A nanobody against a Runella response regulator

Let us begin with the surface that the nanobody covered: a patch of largely hydrophobic strands, bordered by charged loops, on a DNA-binding response regulator from Runella. Our sequence may represent just one domain of that protein. All structures were computer models, and the effects on binding were predicted from their interfaces, never measured.

The target: MYMLFIADDHRLFVDGLRFIIDYATDYKLAGVVHNGHEVMPFLKKQPIDVLLLDIDLPGKSGKEVAIEVKRHYPKDELLLVKE

The starting nanobody: QVQLQESGGGLVQAGGSLRLSCAASERTKRILVEGWFRQGPGKEREFAAAIIIPIGRTYYADSVKGRFTISRDNDKNTVYLQMNSLKPDDTAVYYCAALKLGRMLDIDSESDYNYWGQGTQVTVSS

Predicted structure:
Amino acid sequence: MYMLFIADDHRLFVDGLRFIIDYATDYKLAGVVHNGHEVMPFLKKQPIDVLLLDIDLPGKSGKEVAIEVKRHYPKDELLLVKE
Amino acid sequence: QVQLQESGGGLVQAGGSLRLSCAASERTKRILVEGWFRQGPGKEREFAAAIIIPIGRTYYADSVKGRFTISRDNDKNTVYLQMNSLKPDDTAVYYCAALKLGRMLDIDSESDYNYWGQGTQVTVSS
Repeated sequence: MYMLFIADDHRLFVDGLRFIIDYATDYKLAGVVHNGHEVMPFLKKQPIDVLLLDIDLPGKSGKEVAIEVKRHYPKDELLLVKE
Repeated sequence: QVQLQESGGGLVQAGGSLRLSCAASERTKRILVEGWFRQGPGKEREFAAAIIIPIGRTYYADSVKGRFTISRDNDKNTVYLQMNSLKPDDTAVYYCAALKLGRMLDIDSESDYNYWGQGTQVTVSS
């Protein structure tokens, strides 16, 4: 079971997405945030296995977030997705 | 260890359709992204489409947007590329590729995919 965290400015239905991911995949959705400033506070509260991180986030850019996540959580897996 | 096998290639007339399949040889719990790349005669291999498996988000090269659709059947551990409105320029060897969990990657960069199929030929006649 892999804990998935999504940082993406596209508005997602968390409950619906959580059900689809939990039912149809080997992942469990830990959470979704839509602003780059929300990523590090979430990571402080909950360990994750995979961060799906959009480059074009409001607030703090996905590139800046990726650098910060790698520094503080070097064992977390990270996928940066353009566009 | 992941092994990918493409199928569904062949000869089709312009305007026609084909569906490619990419099957994993065994269940793969760590595949985050599956993608399709293609290499036309005398050309470099180029990105066509990809899907982020956990969330179903899809990405397409501009040259195939609106004509190709990538999808996944989680029960069969198989990714499909539906190719409609085919043109002679779509003639290529099509490769299925997979990205393993835990990489910092560009979804359209072939160097970031670490598992590859053998390729399947698609030929579109005029």

Residues are numbered sequentially along each chain, without an antibody numbering scheme. Each mutant was made from, and compared with, the best design so far, which we will call the parent sequence.

Mutant 1. P54I replaced a CDR2 proline that rested against target Y27. Predicted affinity was essentially unchanged, and the parent sequence stayed. The isoleucine lay against target L4 instead, while binder R30 gained a salt bridge to target D26. One hydrophobic contact had apparently been traded for another.

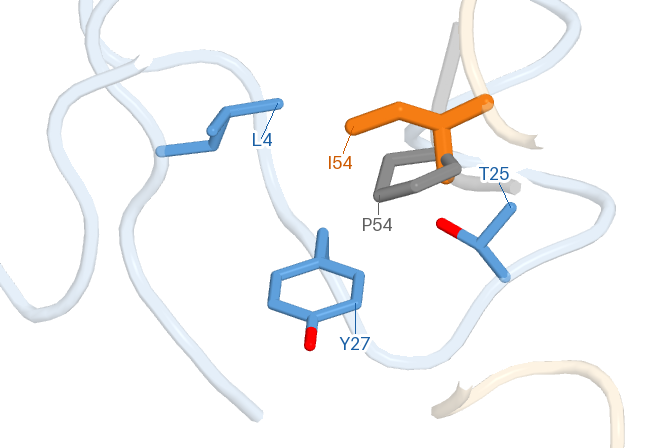
P54I beside target L4, T25 and Y27, with the old side chain in gray, the new one in orange and target residues in blue. The close-ups each come from a single predicted structure, whose polar contacts are dashed; a bond that most other predictions lack is treated as absent in the text.

Mutant 2. In CDR3, L101M changed a leucine that only grazed target E77. The prediction hardly moved, so the substitution was dropped. Methionine did settle against E77, but a greasy side chain probably had little to gain from an acidic neighbor.

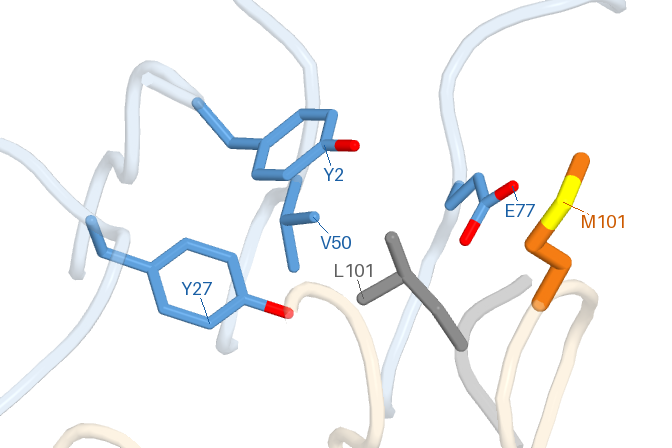
L101M with target Y2, Y27, V50 and E77.

Mutant 3. R103L and L105I came together in CDR3, where the arginine had brushed target E77 and L78, and the leucine target L80. This mutant came out level in the prediction and was not kept. L103 packed against target L78 and I105 against L80, yet the closer hydrophobic contact brought no evident benefit.

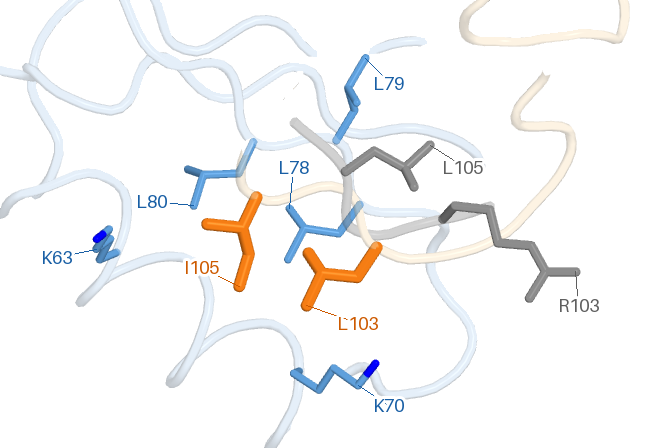
R103L and L105I near target K70, L78, L79 and L80.

Mutant 4. L105M changed only that leucine, with its glancing contact to target L80. Predicted affinity again stayed about the same, as did the parent sequence. Methionine leaned on L80 much as isoleucine had, suggesting that these nonpolar side chains were roughly interchangeable here.

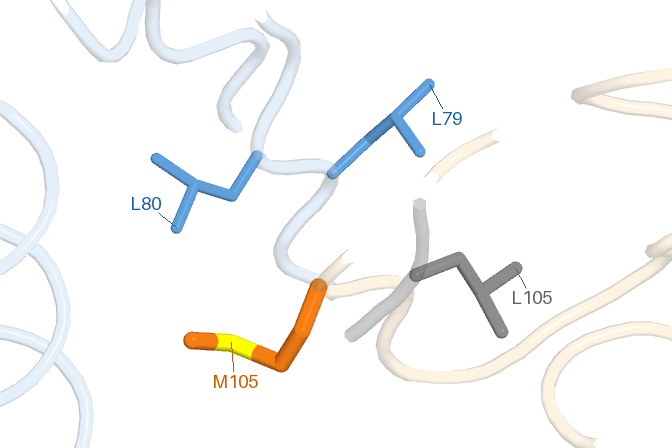
L105M next to target L79 and L80.

Mutant 5. Next came R103K and D112N, both in CDR3. The arginine skimmed target E77 and L78, and the aspartate had no lasting target contact. The pair was predicted to leave binding much as it was, and neither was retained. Lysine hydrogen-bonded to the backbone of target P74 and D76, perhaps merely replacing bonds to water, while N112 remained uninvolved.

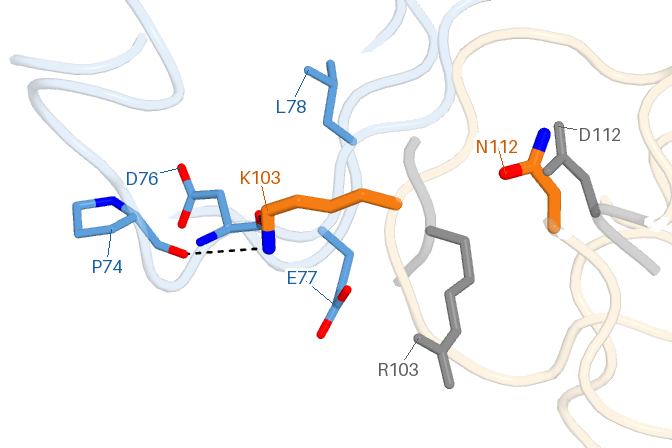
R103K and D112N, shown with target P74, D76, E77 and L78.

Mutant 6. R57W removed a CDR2 salt bridge to target D8, and R103Q replaced the arginine lying loosely by target E77 and L78. Predicted affinity increased, and this became the parent sequence. Q103 packed against target K70 and L78, whereas W57 made only light contact with D8 and V81. Binder R30 also exchanged its hydrogen bond to target Y2 for a salt bridge to E77. Glutamine may have suited the positive K70 better than arginine did, but we cannot divide the credit between the substitutions.

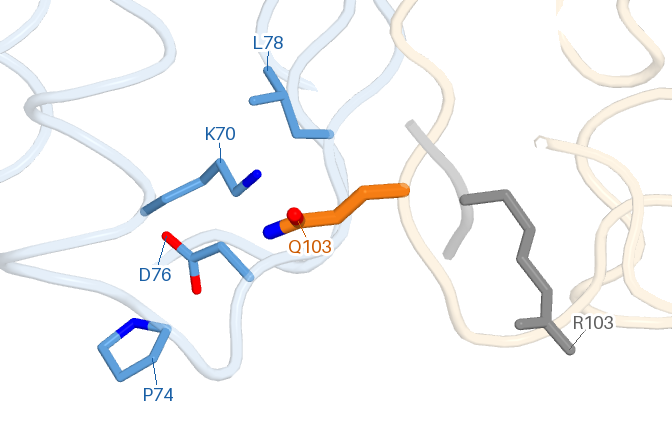
R103Q among target K70, P74, D76 and L78.

Mutant 7. P54K was paired with M104A. The proline sat against target Y27, while the CDR3 methionine touched target L79 and made backbone hydrogen bonds with L78 and L80. The pair was predicted to weaken binding and was discarded. The model found no reliable placement for this mutant, so any explanation is tentative: a charge near hydrophobic strands, the loss of methionine's bulk, or both.

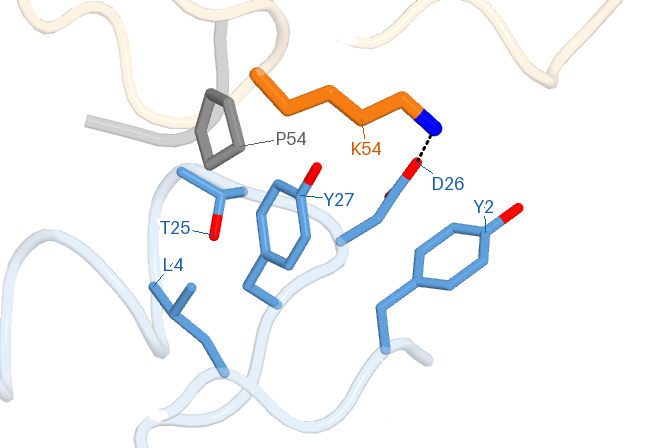
P54K with target Y2, L4, T25, D26 and Y27.

Mutant 8. L105N put a small polar residue in place of the CDR3 leucine resting on target L80. Predicted affinity was far higher, and the substitution entered the parent sequence. The nanobody shifted its pose. N105 now paired backbone to backbone with target L78 and L80, touched L79, and added a side-chain hydrogen bond to the L78 backbone. Binder W57, meanwhile, came to lie against target I6, R11 and L17. Asparagine's amide could bond to a strand edge as leucine, isoleucine and methionine side chains could not, which plausibly favored the new arrangement.

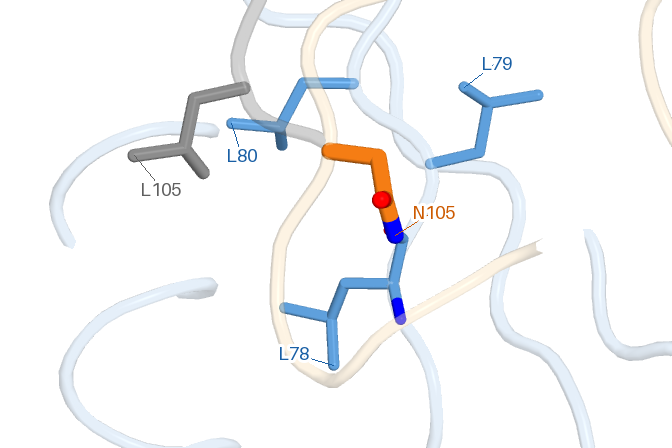
L105N alongside target L78, L79 and L80.

Mutant 9. Y59A cut back a CDR2 tyrosine that lay against target R11, V81 and E83. It came out behind in the prediction, so tyrosine stayed. Alanine scarcely reached target K82, and binder W57 lost contact with target L17. The ring probably both covered target surface and supported the nearby packing.

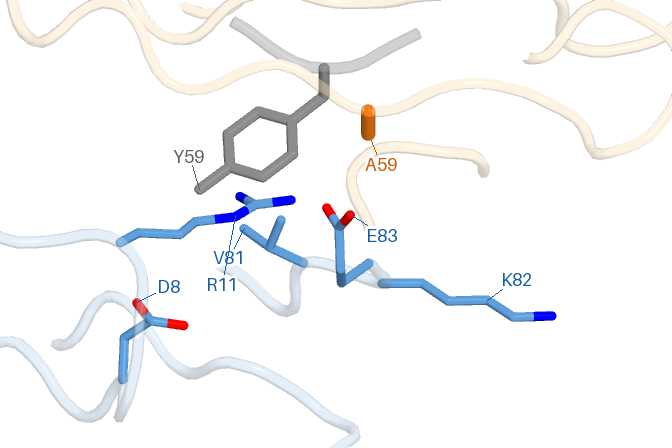
Y59A with target D8, R11, V81, K82 and E83.

Mutant 10. Next door, T58N changed a threonine whose backbone hydrogen-bonded to target R11. Predicted affinity held steady, and the parent sequence stood. Asparagine kept the same bond, as we might expect when the main chain supplies the contact.

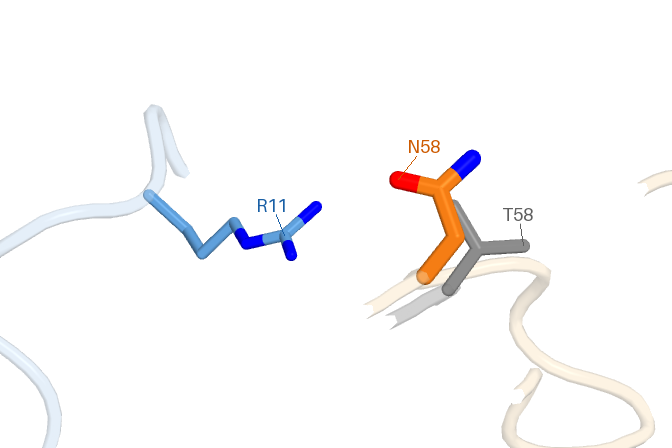
T58N beside target R11.

Mutant 11. W57R was combined with M104G. The tryptophan nestled among target I6, D8, R11, L17 and L52, and the methionine against target A66, K70 and L80. Predicted affinity decreased sharply, and both were rejected. Arginine recovered its salt bridge to D8, but glycine hardly met the target, and binder T58 and Y59 lost hold of target R11. One ion pair seemingly could not replace the packing of two large side chains, though their separate shares were unknown.

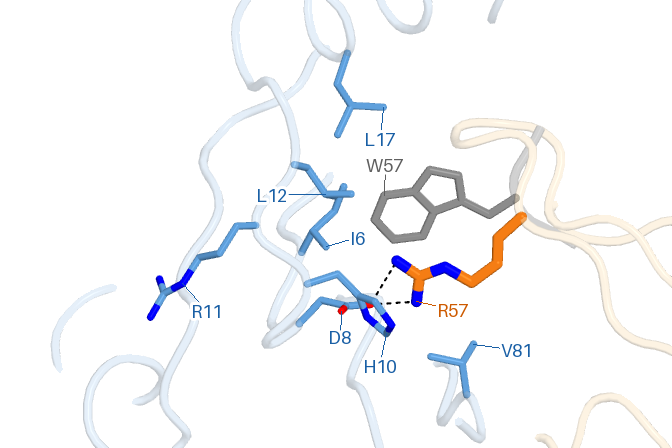
W57R among target I6, D8, R11, L17 and V81.

Mutant 12. Y59F took the hydroxyl from the tyrosine by target R11, V81 and E83. With it, Q103Y replaced a glutamine now hydrogen-bonded to the backbone of target P74 and L78. Together they were predicted to destabilize the complex greatly, and neither was kept. F59 retained only V81, while Y103 lay against target K70 and L78 without those hydrogen bonds. Lost polar contacts at either site could have been responsible.

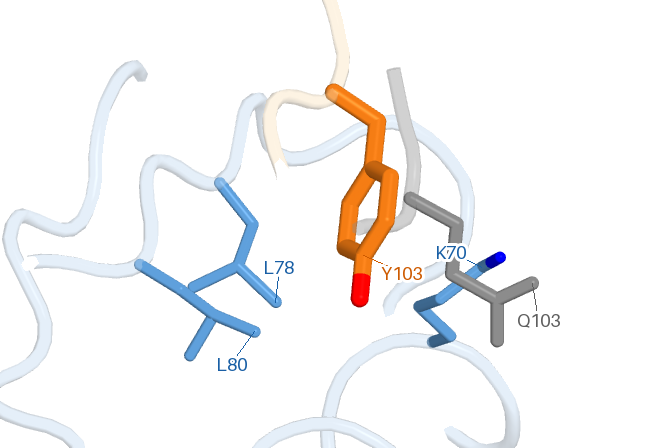
Q103Y with target K70, L78 and L80, the old binder overlaid on the new pose.

Mutant 13. K29P changed a CDR1 lysine in faint contact with target D26 and Y27, and P54I returned, the proline now resting on target T25. The pair was predicted to strengthen binding, giving us a new parent sequence. P29 packed against target Y2 and D26 and made a backbone hydrogen bond to Y27. I54 spanned T25 and Y27, and binder L32 also reached Y27. Proline may have stiffened CDR1 in a useful shape, but P54I had been neutral only in the earlier pose, so either substitution could have contributed.

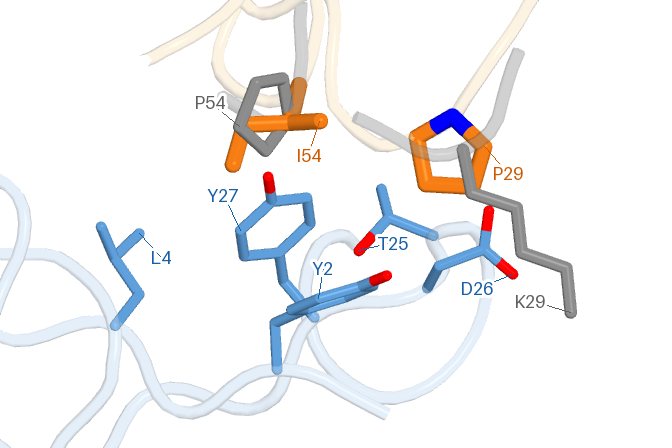
K29P and P54I around target Y2, L4, T25, D26 and Y27.

Mutant 14. T58F and L101I altered the threonine bonded through its backbone to target R11 and the CDR3 leucine touching target V50. Predicted affinity was about equal to that of the parent sequence, which remained in place. F58 preserved the backbone bond. I101 added target E77 and L79 to its contacts, but binder N105 let go of L79, so gains and losses may have cancelled.

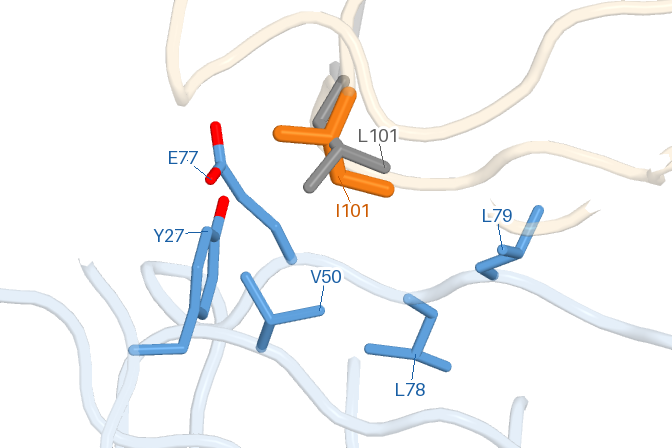
L101I near target Y27, V50, E77, L78 and L79.

Mutant 15. Y59D put an acid in place of the ring lying against target R11, V81 and E83. Predicted affinity was much lower, and the mutant was set aside. Aspartate only brushed target K82, and binder W57 came away from target R11 and L52. Beyond removing the ring, it may have brought an unwelcome charge near target D8 and E83.

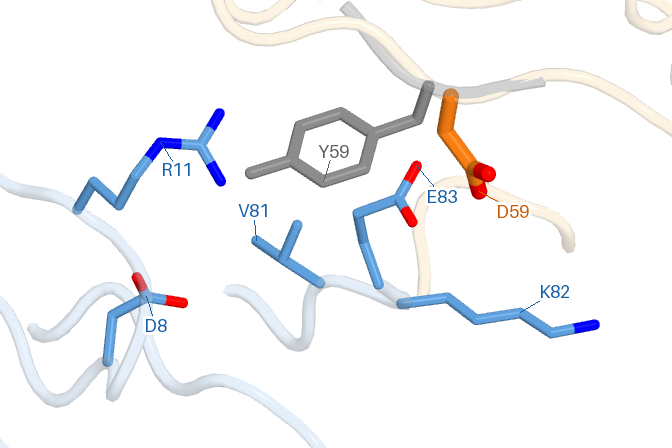
Y59D with target D8, R11, V81, K82 and E83.

Mutant 16. T58S, at the backbone contact with target R11, came with L99G, at a CDR3 leucine that just reached target L79. This mutant fell far behind in the prediction and was dropped. Its placement on the target was uncertain, so contacts could not explain the result. Since position 58 had tolerated asparagine and phenylalanine, we might suspect that glycine loosened CDR3, but that was not tested alone.

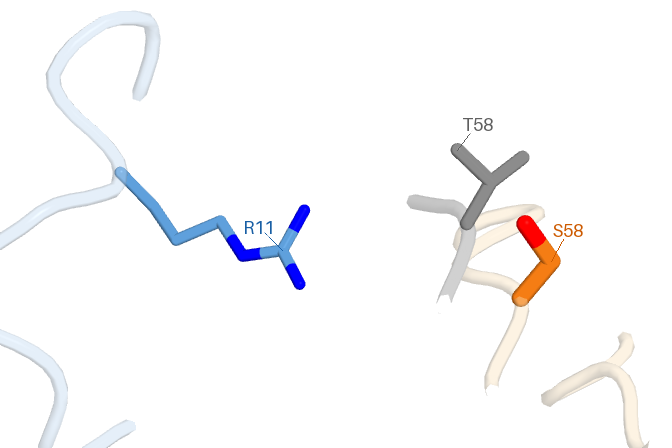
T58S beside target R11.

Mutant 17. V33I enlarged a CDR1 valine touching target L79, while Y59N replaced the tyrosine against target R11, V81 and E83. The combination was predicted to weaken binding severely and was not carried forward. I33 still met L79. N59 hydrogen-bonded to the backbone of target K82, but binder W57 lost target L17 and L52. That resembled the other small replacements at 59, making the missing ring the likelier cause.

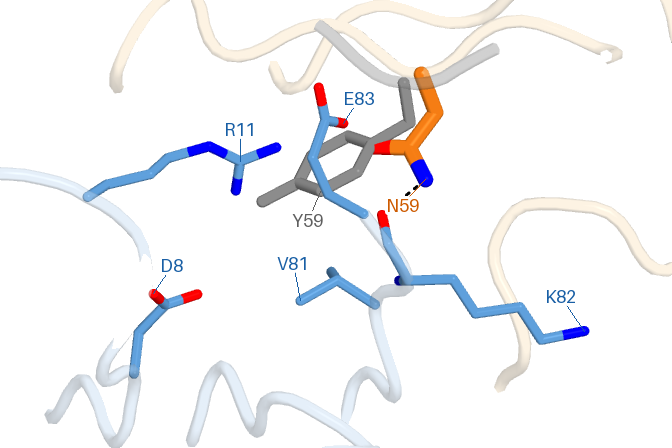
Y59N with target D8, R11, V81, K82 and E83.

Mutant 18. W57R and Q103R restored both starting arginines, removing the tryptophan among target I6, D8, R11, L17 and L52 and the glutamine bonded to target P74 and L78. Predicted affinity decreased steeply, and the parent sequence was retained. R57 again formed a salt bridge with D8, R103 made only slight contact with L78, and binder T58 and Y59 lost target R11. Broad packing and backbone hydrogen bonds appeared to be worth more together than that salt bridge.

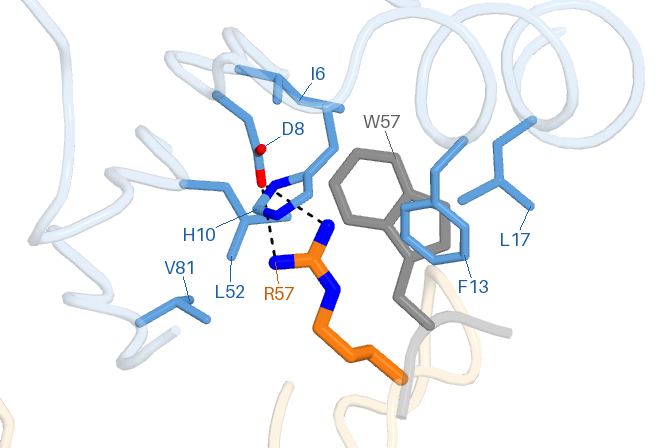
W57R among target I6, D8, F13, L17, L52 and V81.

Mutant 19. Y59W offered a larger ring in place of the tyrosine against target R11, V81 and E83. It was predicted to destabilize the complex, so tyrosine remained. Tryptophan still packed against R11 and V81 and even hydrogen-bonded to E83. These contacts did not explain the loss, though a less comfortable fit was possible.

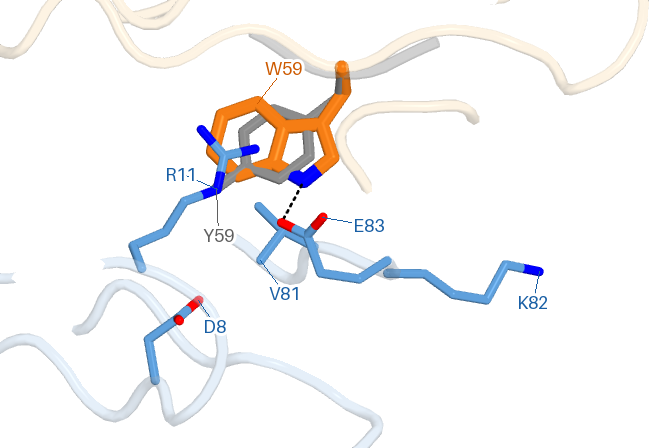
Y59W with target D8, R11, V81, K82 and E83.

The best design overall was therefore mutant 13, carrying K29P, P54I, R57W, R103Q and L105N. Its interface was modelled with confidence, and its predicted affinity was far higher than at the start.

Its sequence: QVQLQESGGGLVQAGGSLRLSCAASERTPRILVEGWFRQGPGKEREFAAAIIIIIGWTYYADSVKGRFTISRDNDKNTVYLQMNSLKPDDTAVYYCAALKLGQMNDIDSESDYNYWGQGTQVTVSS

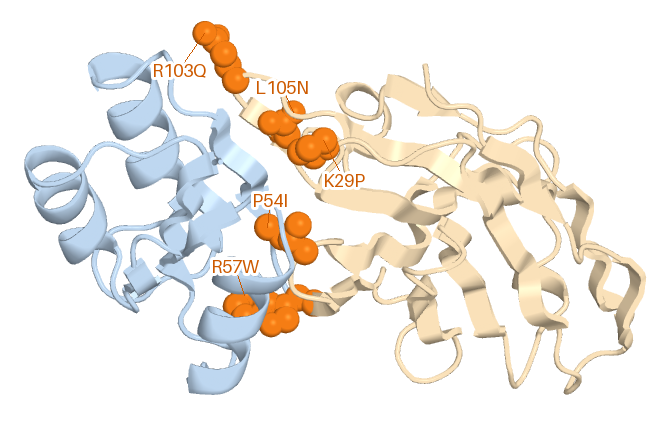
The whole final complex, with the target in pale blue, the binder in pale orange and side chains that differ from the start as orange spheres.

So what did this target want from a binder? Above all, the predictions favored a CDR3 that hydrogen-bonded along the target strand at L78 and L80. Asparagine at binder 105 was the one substitution that gave a large predicted gain by itself. Around it, Q103 bonded to the target backbone, M104 covered target A66, K70 and L80, I107 extended the backbone pairing, and D108 formed a salt bridge with target K82.

In CDR2, the predictions favored tryptophan at 57, over target I6, L17 and L52, and specifically tyrosine at 59, against target R11, V81 and E83. Binder P29 and I54, favored as a pair, covered the region around target Y27, while nearby R30 paired with target E77. Binder positions 58 and 101 allowed some variety.

The predictions argued against replacing Y59, especially with aspartate, and found no advantage in other hydrophobic residues at 105. With less certainty, since these changes came in pairs, they also disfavored arginine at 57, arginine or tyrosine at 103, lysine at 54, and trimming the side chain at 99 or 104.